The target is a DUF1858 domain-containing protein from Thermoflexus, possibly a single domain of it: MIDPEWSIEELMERYPASREILVRYGMWCPVCTLSGLETLADAARVYGVEIERLIREIESKARASS

The starting antibody Fv, with its heavy chain (HC) and light chain (LC) each numbered sequentially: VH: QVQLQESGPGLVKPSETLSLTCTVSGGSVTAANVLWGWIRQPPGKGLEWIGSIDRVGNTFYNPSLKSRVTISVDTSKNQFSLKMNSMTAADTAVYYCARADNDPDDDDDPPHGRYLAYWGQGTLVTVSS VL: QSALTQPPSVSGAPGQRVAISCTGSSADDAEYLDIHWYQQLPRTAPKLLIYGDSVRASGVPDRFSGSQSGTSASLVITGLQPEDEADYFCQSVDINRLRWVFGTGTKVTVL

The predicted pose of the binder on its target:
Amino acid sequence: MIDPEWSIEELMERYPASREILVRYGMWCPVCTLSGLETLADAARVYGVEIERLIREIESKARASS
Amino acid sequence: QVQLQESGPGLVKPSETLSLTCTVSGGSVTAANVLWGWIRQPPGKGLEWIGSIDRVGNTFYNPSLKSRVTISVDTSKNQFSLKMNSMTAADTAVYYCARADNDPDDDDDPPHGRYLAYWGQGTLVTVSS
Amino acid sequence: QSALTQPPSVSGAPGQRVAISCTGSSADDAEYLDIHWYQQLPRTAPKLLIYGDSVRASGVPDRFSGSQSGTSASLVITGLQPEDEADYFCQSVDINRLRWVFGTGTKVTVL
Repeated sequence: MIDPEWSIEELMERYPASREILVRYGMWCPVCTLSGLETLADAARVYGVEIERLIREIESKARASS
Repeated sequence: QVQLQESGPGLVKPSETLSLTCTVSGGSVTAANVLWGWIRQPPGKGLEWIGSIDRVGNTFYNPSLKSRVTISVDTSKNQFSLKMNSMTAADTAVYYCARADNDPDDDDDPPHGRYLAYWGQGTLVTVSS
Repeated sequence: QSALTQPPSVSGAPGQRVAISCTGSSADDAEYLDIHWYQQLPRTAPKLLIYGDSVRASGVPDRFSGSQSGTSASLVITGLQPEDEADYFCQSVDINRLRWVFGTGTKVTVL
């Protein structure tokens, strides 16, 4: 299960399939130094991405590539 | 309609810093779901991405240029800018600013990815001693 | 290194069909997102032609079409017109390296 409190770097380490989805949404900051972007939840809010849909798409992509 | 216009010097001496500004009209530099980019094209050659900046100021740079490039945004002037240090003759090119759009979200599919929907006219920068 | 290779040039007579390939690097298995295409008329800025592999930008005639299969994409121009003489570039994102990649460019000549 994907945890919204993970960093984007941690998400990509645990779910490599997330890389494509994040790039499509323009959320490419695995080591971003800007405050307010430390977690997936924060990044989704800042970029205006609905986090539940984002998580569902990542999980769906991960299942398809297994 | 969104329009982009580059401004800055057309001639730069070797080792000096290039400073270019892109003025955005018909839209906001803080618009959601876009990236603001700089691309260059040496005369008679192909296109090279320099870097991009998003609405929150997060920057993405071409690794081959990263050590000498800074991209910034000025929301009060509705502009974004490029600075490139240590210019050489190899940096002579037409420099473009551009806006990369994304398609609207679809329930079934992620966005197509960033495509360059709007380009400035370009400005030739010559590096000459 | 990420690279999208295009033929340097293609040519055709008015009314003919031409195709431009855009092929990912075989030396490094970069994973590219959708392919976008740009037309660059002489001494002008590039203009978006096709995005998302196959979606025509607003105002682009339907004689322009795009497709993608595997690591290769194609731009097809049917009914070639003299005004189609231009440079054409593909572009994508290498998701493994998180960088924008432009194709090498193709000059289309109308005979």

All structures and outcomes here came from computational prediction, not from measurement.

The first design, LC Val93Lys + Ile95Pro, ranked far worse than the starting antibody. Both original CDR-L3 side chains had packed against target Val23, with LC Val93 also reaching target Trp28 and LC Ile95 reaching target Glu20. The variant could not be docked with confidence. A charge on this hydrophobic patch or a proline constraining the loop could each have been responsible.

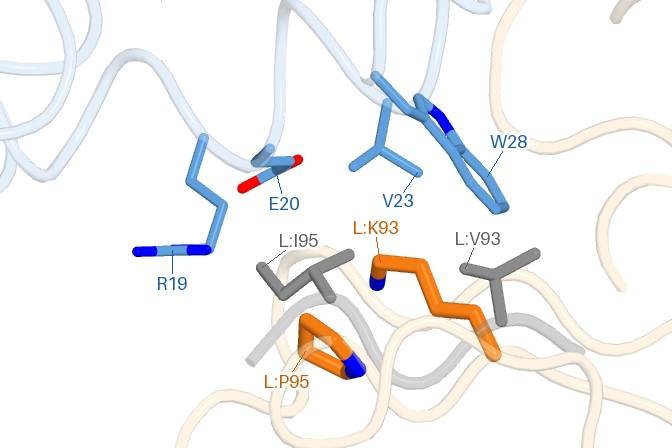
LC Val93Lys + Ile95Pro laid onto the earlier pose near target Arg19, Glu20, Val23 and Trp28, with old side chains gray, new ones orange and target residues blue. These views use one predicted model apiece and draw its polar contacts as dashes; the text goes by what most predictions agree on, which may be fewer bonds.

HC Asp109Glu + LC Arg99Gly left predicted affinity essentially unchanged. HC residue 109, in CDR-H3, hydrogen-bonded to target Arg53 through its backbone, and the longer acid kept that bond. LC Arg99 had only grazed target Trp28, so glycine gave up little. The starting antibody remained the current lead.

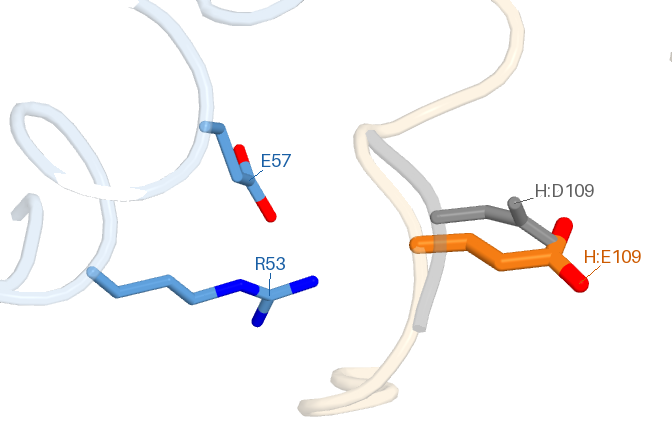
HC Asp109Glu beside target Arg53 and Glu57.

With HC Asp54Phe + LC Ile95Thr, predicted affinity decreased sharply. HC Asp54, in CDR-H2, had both packed against target Tyr47 and hydrogen-bonded to it, a bond the phenylalanine side chain cannot make. Threonine offered less hydrophobic surface where LC Ile95 had met target Glu20 and Val23. No reliable pose emerged, and the two effects could not be separated.

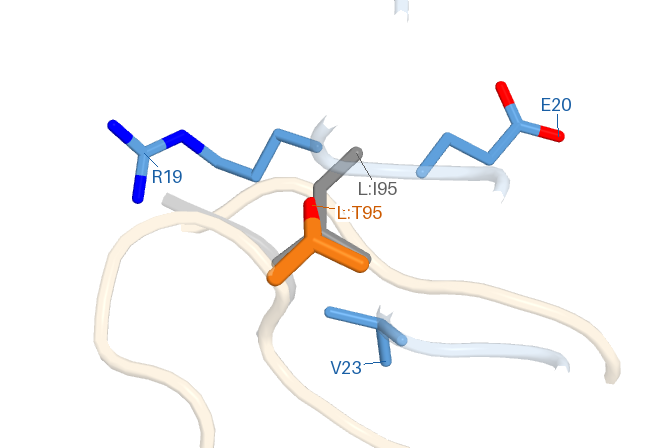
LC Ile95Thr laid onto the earlier pose, with target Arg19, Glu20 and Val23.

HC Asp54Ser + Val56Phe scored below the current lead. These CDR-H2 positions had shared target Tyr47, and HC Val56 had also rested on target Val46. Serine may have been a poor substitute for the carboxylate, or phenylalanine too bulky, but the binding mode was too uncertain to tell.

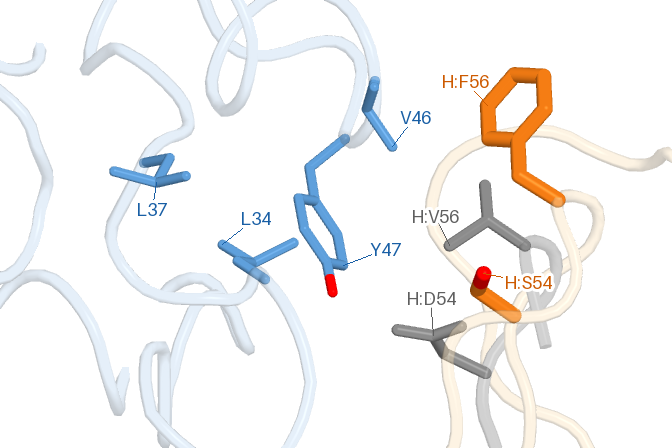
HC Val56Phe and Asp54Ser near target Leu34, Leu37, Val46 and Tyr47.

The single swap HC Asn33Leu was expected to enhance affinity. In CDR-H1, the asparagine had made only glancing contact with target Tyr47, whereas leucine packed against target Tyr25. A nonpolar side chain probably suited these aromatic surroundings better than an amide with no steady hydrogen bond to the target. This design became the current lead.

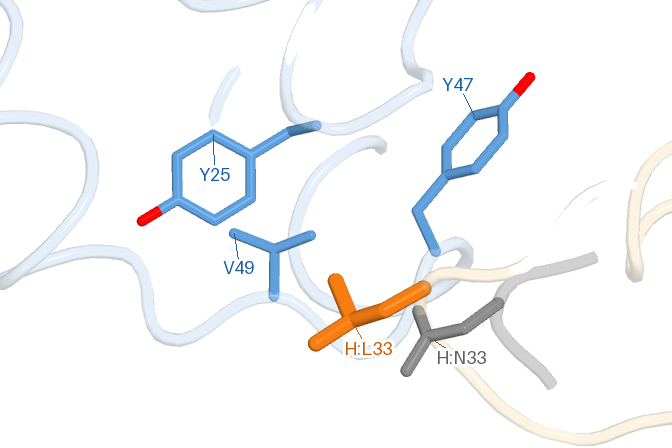
HC Asn33Leu among target Tyr25, Tyr47 and Val49.

HC Pro111Trp + Arg114Thr ranked level with the current lead. Tryptophan preserved the proline's backbone hydrogen bond to target Arg24 and its packing on Arg24 and Tyr25, and extended to target Glu57. Threonine lay against target Trp28 as the arginine had. Nearby in CDR-H3, however, HC Asp109 lost its bond to target Arg53 and HC Pro110 left target Ile21, perhaps cancelling any gain. Neither swap was kept.

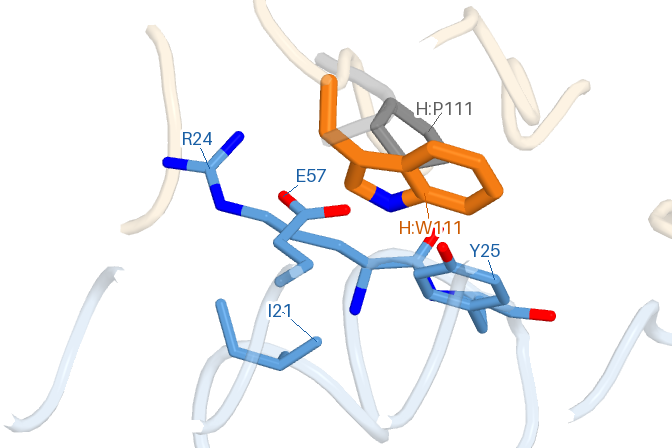
HC Pro111Trp with target Ile21, Arg24, Tyr25 and Glu57.

Predicted affinity decreased with HC Arg114Lys + LC Val93Trp. Both old residues had packed on target Trp28, and neither replacement did: the lysine hydrogen-bonded to the backbone of target Val23, and the tryptophan packed on that same valine. HC Asp54 also lost its packing on target Tyr47, and LC Leu33 slipped off target Val23. The large indole may have crowded the site, although it was not tested alone.

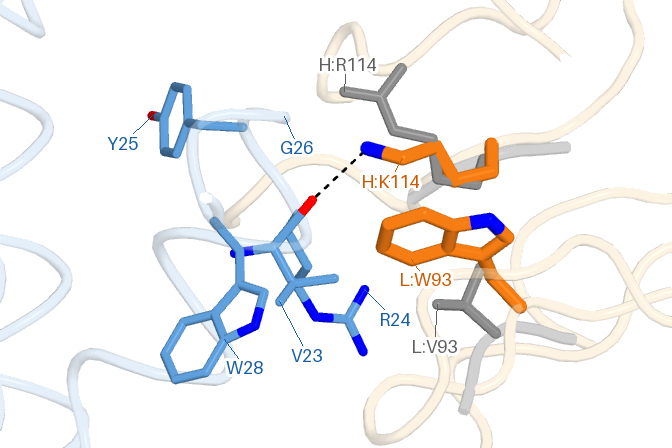
HC Arg114Lys and LC Val93Trp near target Val23, Arg24, Tyr25, Gly26 and Trp28.

HC Asn102Lys + LC Asn96Lys made no appreciable difference to the ranking. The asparagines had hydrogen-bonded to the target, HC Asn102 to the backbone of Arg24 and LC Asn96 through its own backbone to Arg19. Neither lysine kept its bond. HC Arg114 picked up the target Arg24 backbone instead, which may have compensated, and the current lead stayed as it was.

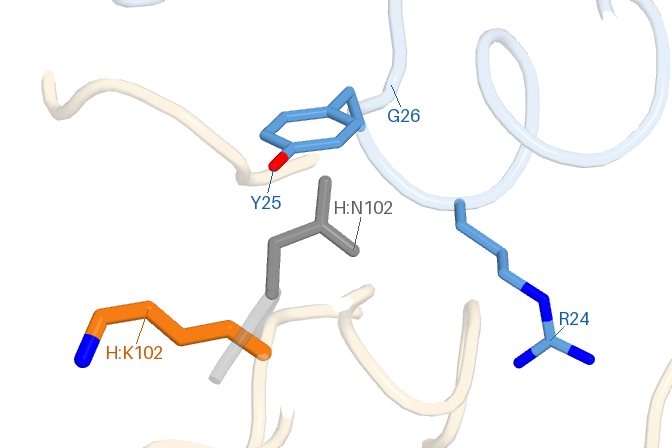
HC Asn102Lys beside target Arg24, Tyr25 and Gly26.

HC Asp54Asn, on its own, was expected to reduce affinity greatly. Asparagine is nearly the same size as aspartate, yet the model no longer settled on a trustworthy complex. A carboxylate is a stronger acceptor than an amide for a hydroxyl such as that of target Tyr47, so the charge probably mattered, whether for that bond or for the shape of CDR-H2. This agreed with the losses in the designs carrying phenylalanine or serine here.

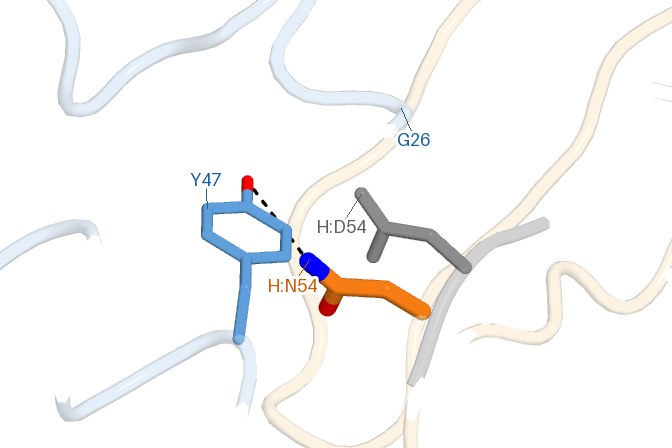
HC Asp54Asn near target Gly26 and Tyr47.

HC Tyr115Arg + LC Trp100Met scored above the current lead. HC position 115 had no persistent target contact before or after, and methionine only brushed target Trp28, against which LC Trp100 had packed. The direct contacts therefore did not explain the gain. Elsewhere, HC Asn58 gained a hydrogen bond to target Tyr47, and HC Asp109 exchanged its bond to target Arg53 for a salt bridge with target Arg56, while coming close to the like-charged Glu57. The effect may have been indirect, and both swaps were carried forward.

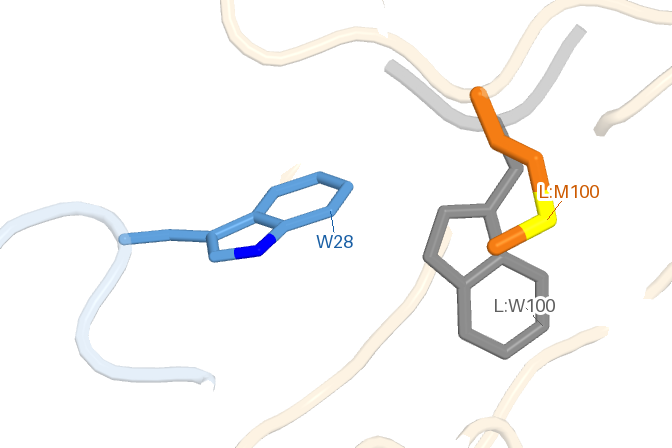
LC Trp100Met next to target Trp28.

For HC Arg114Ala + LC Glu31Lys, predicted affinity increased markedly. LC Glu31, in CDR-L1, had sat close to target Glu20, and lysine removed that likely repulsion without forming a steady contact itself. Alanine gave up the arginine's hydrogen bond to the target Arg24 backbone and its packing on target Gly26 and Trp28. HC Asn102 traded its own backbone bond for packing on target Tyr25 and Gly26, HC Asn58 reached target Cys32, and HC Leu33 eased away from Tyr25. Charge relief, extra room under CDR-H3, or both could have accounted for the gain. The pair entered the current lead.

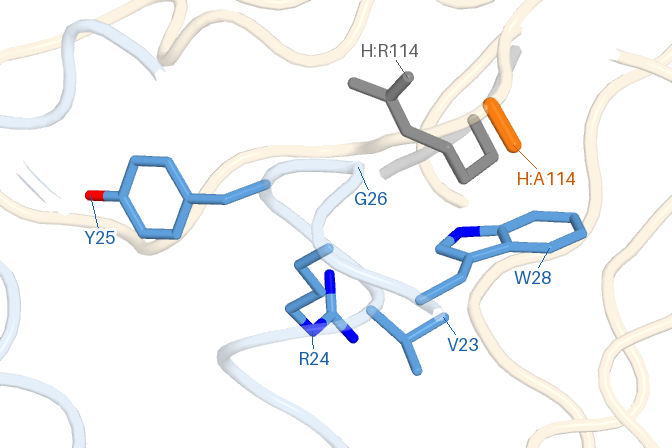
HC Arg114Ala with target Val23, Arg24, Tyr25, Gly26 and Trp28.

The design with HC Arg55Val + LC Val93Gly ranked worse. Valine still packed on target Tyr47 but could not reproduce the arginine's hydrogen bond to the backbone of target Val46. Glycine left nothing where LC Val93 had met target Trp28. A salt bridge appeared between LC Lys31 and target Glu20, but apparently did not make up for these losses.

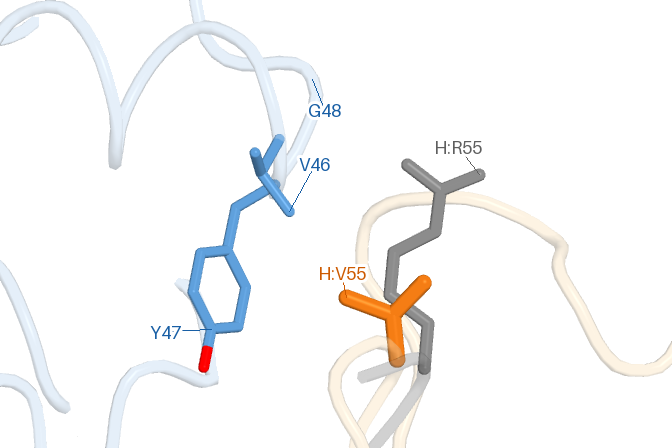
HC Arg55Val near target Val46, Tyr47 and Gly48.

HC Phe60Val + Pro111Arg was expected to reduce affinity. The smaller residue in CDR-H2 held on to target Trp28 but lost target Cys29. Arginine at HC 111 hardly reached target Arg24, giving up the proline's backbone bond to it and the packing on Arg24 and Tyr25. HC Pro110 also lost target Ile21. Since tryptophan had kept the proline's contacts, the difficulty was plausibly a positive charge beside the target's arginine, more than size.

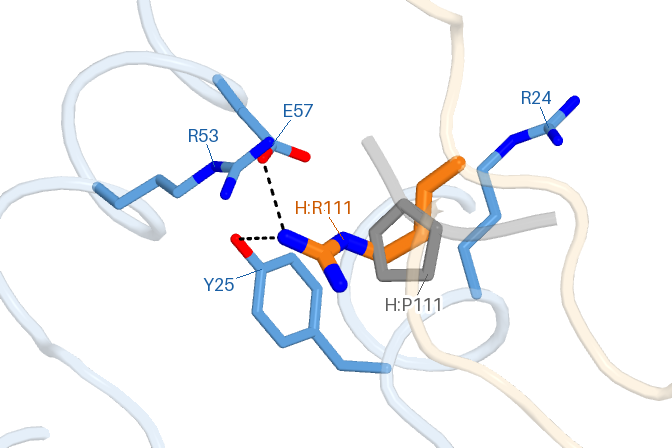
HC Pro111Arg with target Arg24, Tyr25, Arg53 and Glu57.

HC Leu33Asp + Asn102Ser also scored below the current lead. By now HC Leu33 lay loosely among target Tyr25, Tyr47, Gly48 and Val49, and aspartate skimmed only Tyr25 and Val49. Serine kept the asparagine's packing on Tyr25 but not on target Gly26, and HC Pro104 came off Tyr25. A charge in this largely nonpolar spot was probably unfavorable, consistent with the earlier gain from leucine, though the serine may have contributed.

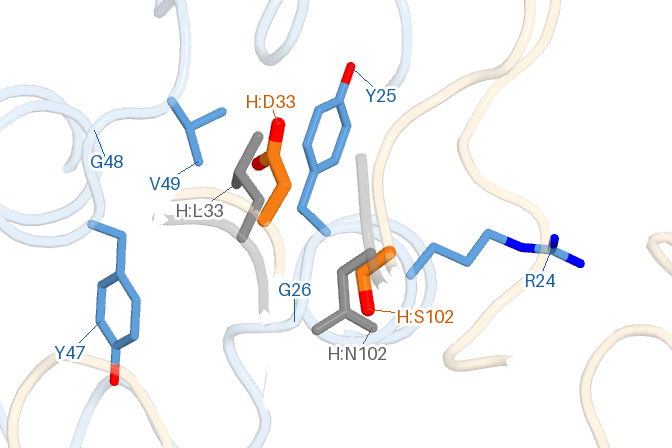
HC Asn102Ser and Leu33Asp near target Arg24, Tyr25, Gly26, Tyr47, Gly48 and Val49.

Predicted affinity held steady with HC Ala32Ile. Isoleucine turned the alanine's slight contact with target Tyr47 and Gly48 into real packing. There was evidently room at this CDR-H1 position, but the added contact brought no computed benefit and the swap was not kept.

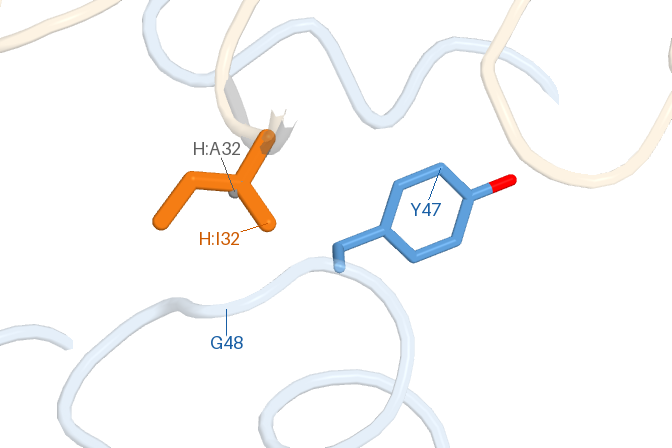
HC Ala32Ile against target Tyr47 and Gly48.

HC Phe60Val + LC Leu33Met scored on a par with the current lead and did not replace it. Valine again kept target Trp28 and lost Cys29, while methionine retained the leucine's packing on target Val23 and Arg24 but not Glu20. HC Asn58 lost target Cys32 and Tyr47, and the salt bridge from LC Lys31 to target Glu20 reappeared. That valine was tolerated here suggested, without proving, that Pro111Arg had been the costlier half of the earlier pair.

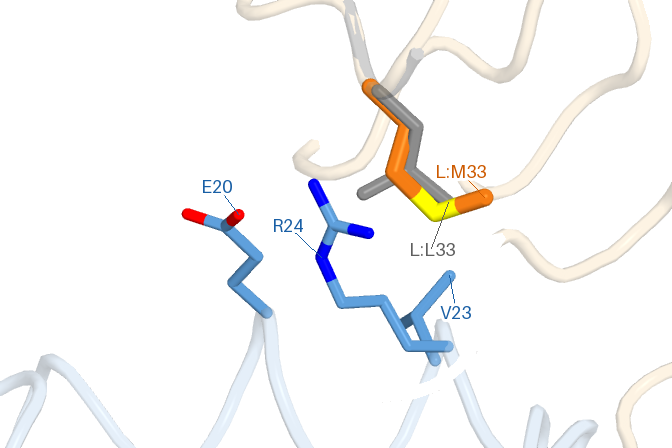
LC Leu33Met beside target Glu20, Val23 and Arg24.

With HC Asn102Tyr, predicted affinity decreased. Tyrosine packed on target Tyr25 and Gly26 just as asparagine had, but HC Pro104 lost Tyr25, and LC Ile95 shifted its packing from target Arg19 to Val23. The ring may have disturbed the seating of CDR-H3. The serine design had lost the same Pro104 contact, while lysine had been tolerated in an earlier background, so size alone was not the explanation.

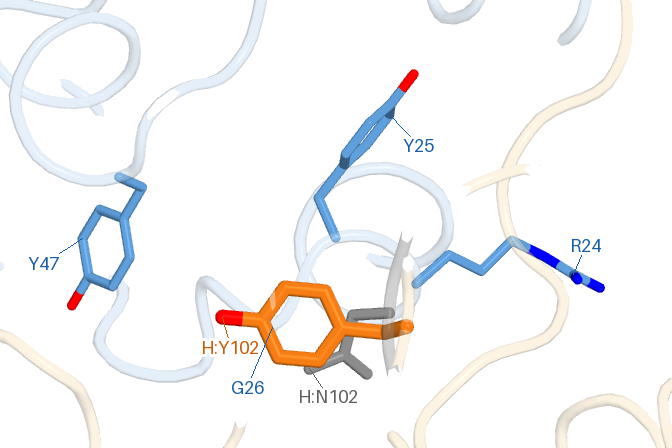
HC Asn102Tyr with target Arg24, Tyr25, Gly26 and Tyr47.

The best design overall carried HC Asn33Leu + Arg114Ala + Tyr115Arg and LC Glu31Lys + Trp100Met. It ranked far better than the starting antibody, with a confidently predicted interface.

Its sequence was: VH: QVQLQESGPGLVKPSETLSLTCTVSGGSVTAALVLWGWIRQPPGKGLEWIGSIDRVGNTFYNPSLKSRVTISVDTSKNQFSLKMNSMTAADTAVYYCARADNDPDDDDDPPHGARLAYWGQGTLVTVSS VL: QSALTQPPSVSGAPGQRVAISCTGSSADDAKYLDIHWYQQLPRTAPKLLIYGDSVRASGVPDRFSGSQSGTSASLVITGLQPEDEADYFCQSVDINRLRMVFGTGTKVTVL

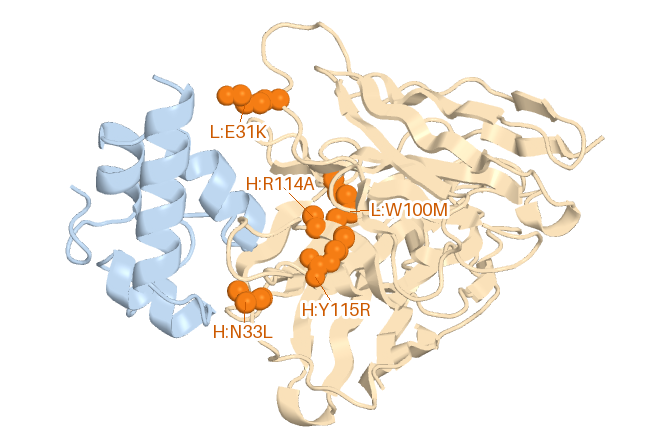
The whole final complex, with the target pale blue, the binder pale orange and side chains that differ from the start as orange spheres.

Against this target, the predictions favored a polar grip on Tyr47 and the Val46 backbone from CDR-H2: aspartate at HC 54, where even asparagine was very costly, supported by HC Arg55, Val56 and Asn58. Target Trp28 was best surrounded by hydrophobic side chains, namely HC Leu35, Trp49 and Phe60 and LC Val93 and Leu98. Along the target helix bearing Glu20, Val23 and Arg24, the favored design placed aliphatic residues at LC 33 and 95 and a salt bridge from LC Asp34 to Arg24. CDR-H3 covered target Ile21, Arg24, Tyr25, Gly26 and Arg53, with Asn102, prolines at 104, 110 and 111, and backbone hydrogen bonds.

The predictions also preferred leucine at HC 33 and, as pairs, alanine at HC 114 with lysine at LC 31, and arginine at HC 115 with methionine at LC 100. They argued against replacing HC Asp54 or putting tyrosine at HC 102. Less certainly, because the swaps came in pairs, they disfavored an acid at HC 33 or facing target Glu20, arginine at HC 111, and a charged, bulky or absent side chain at LC 93.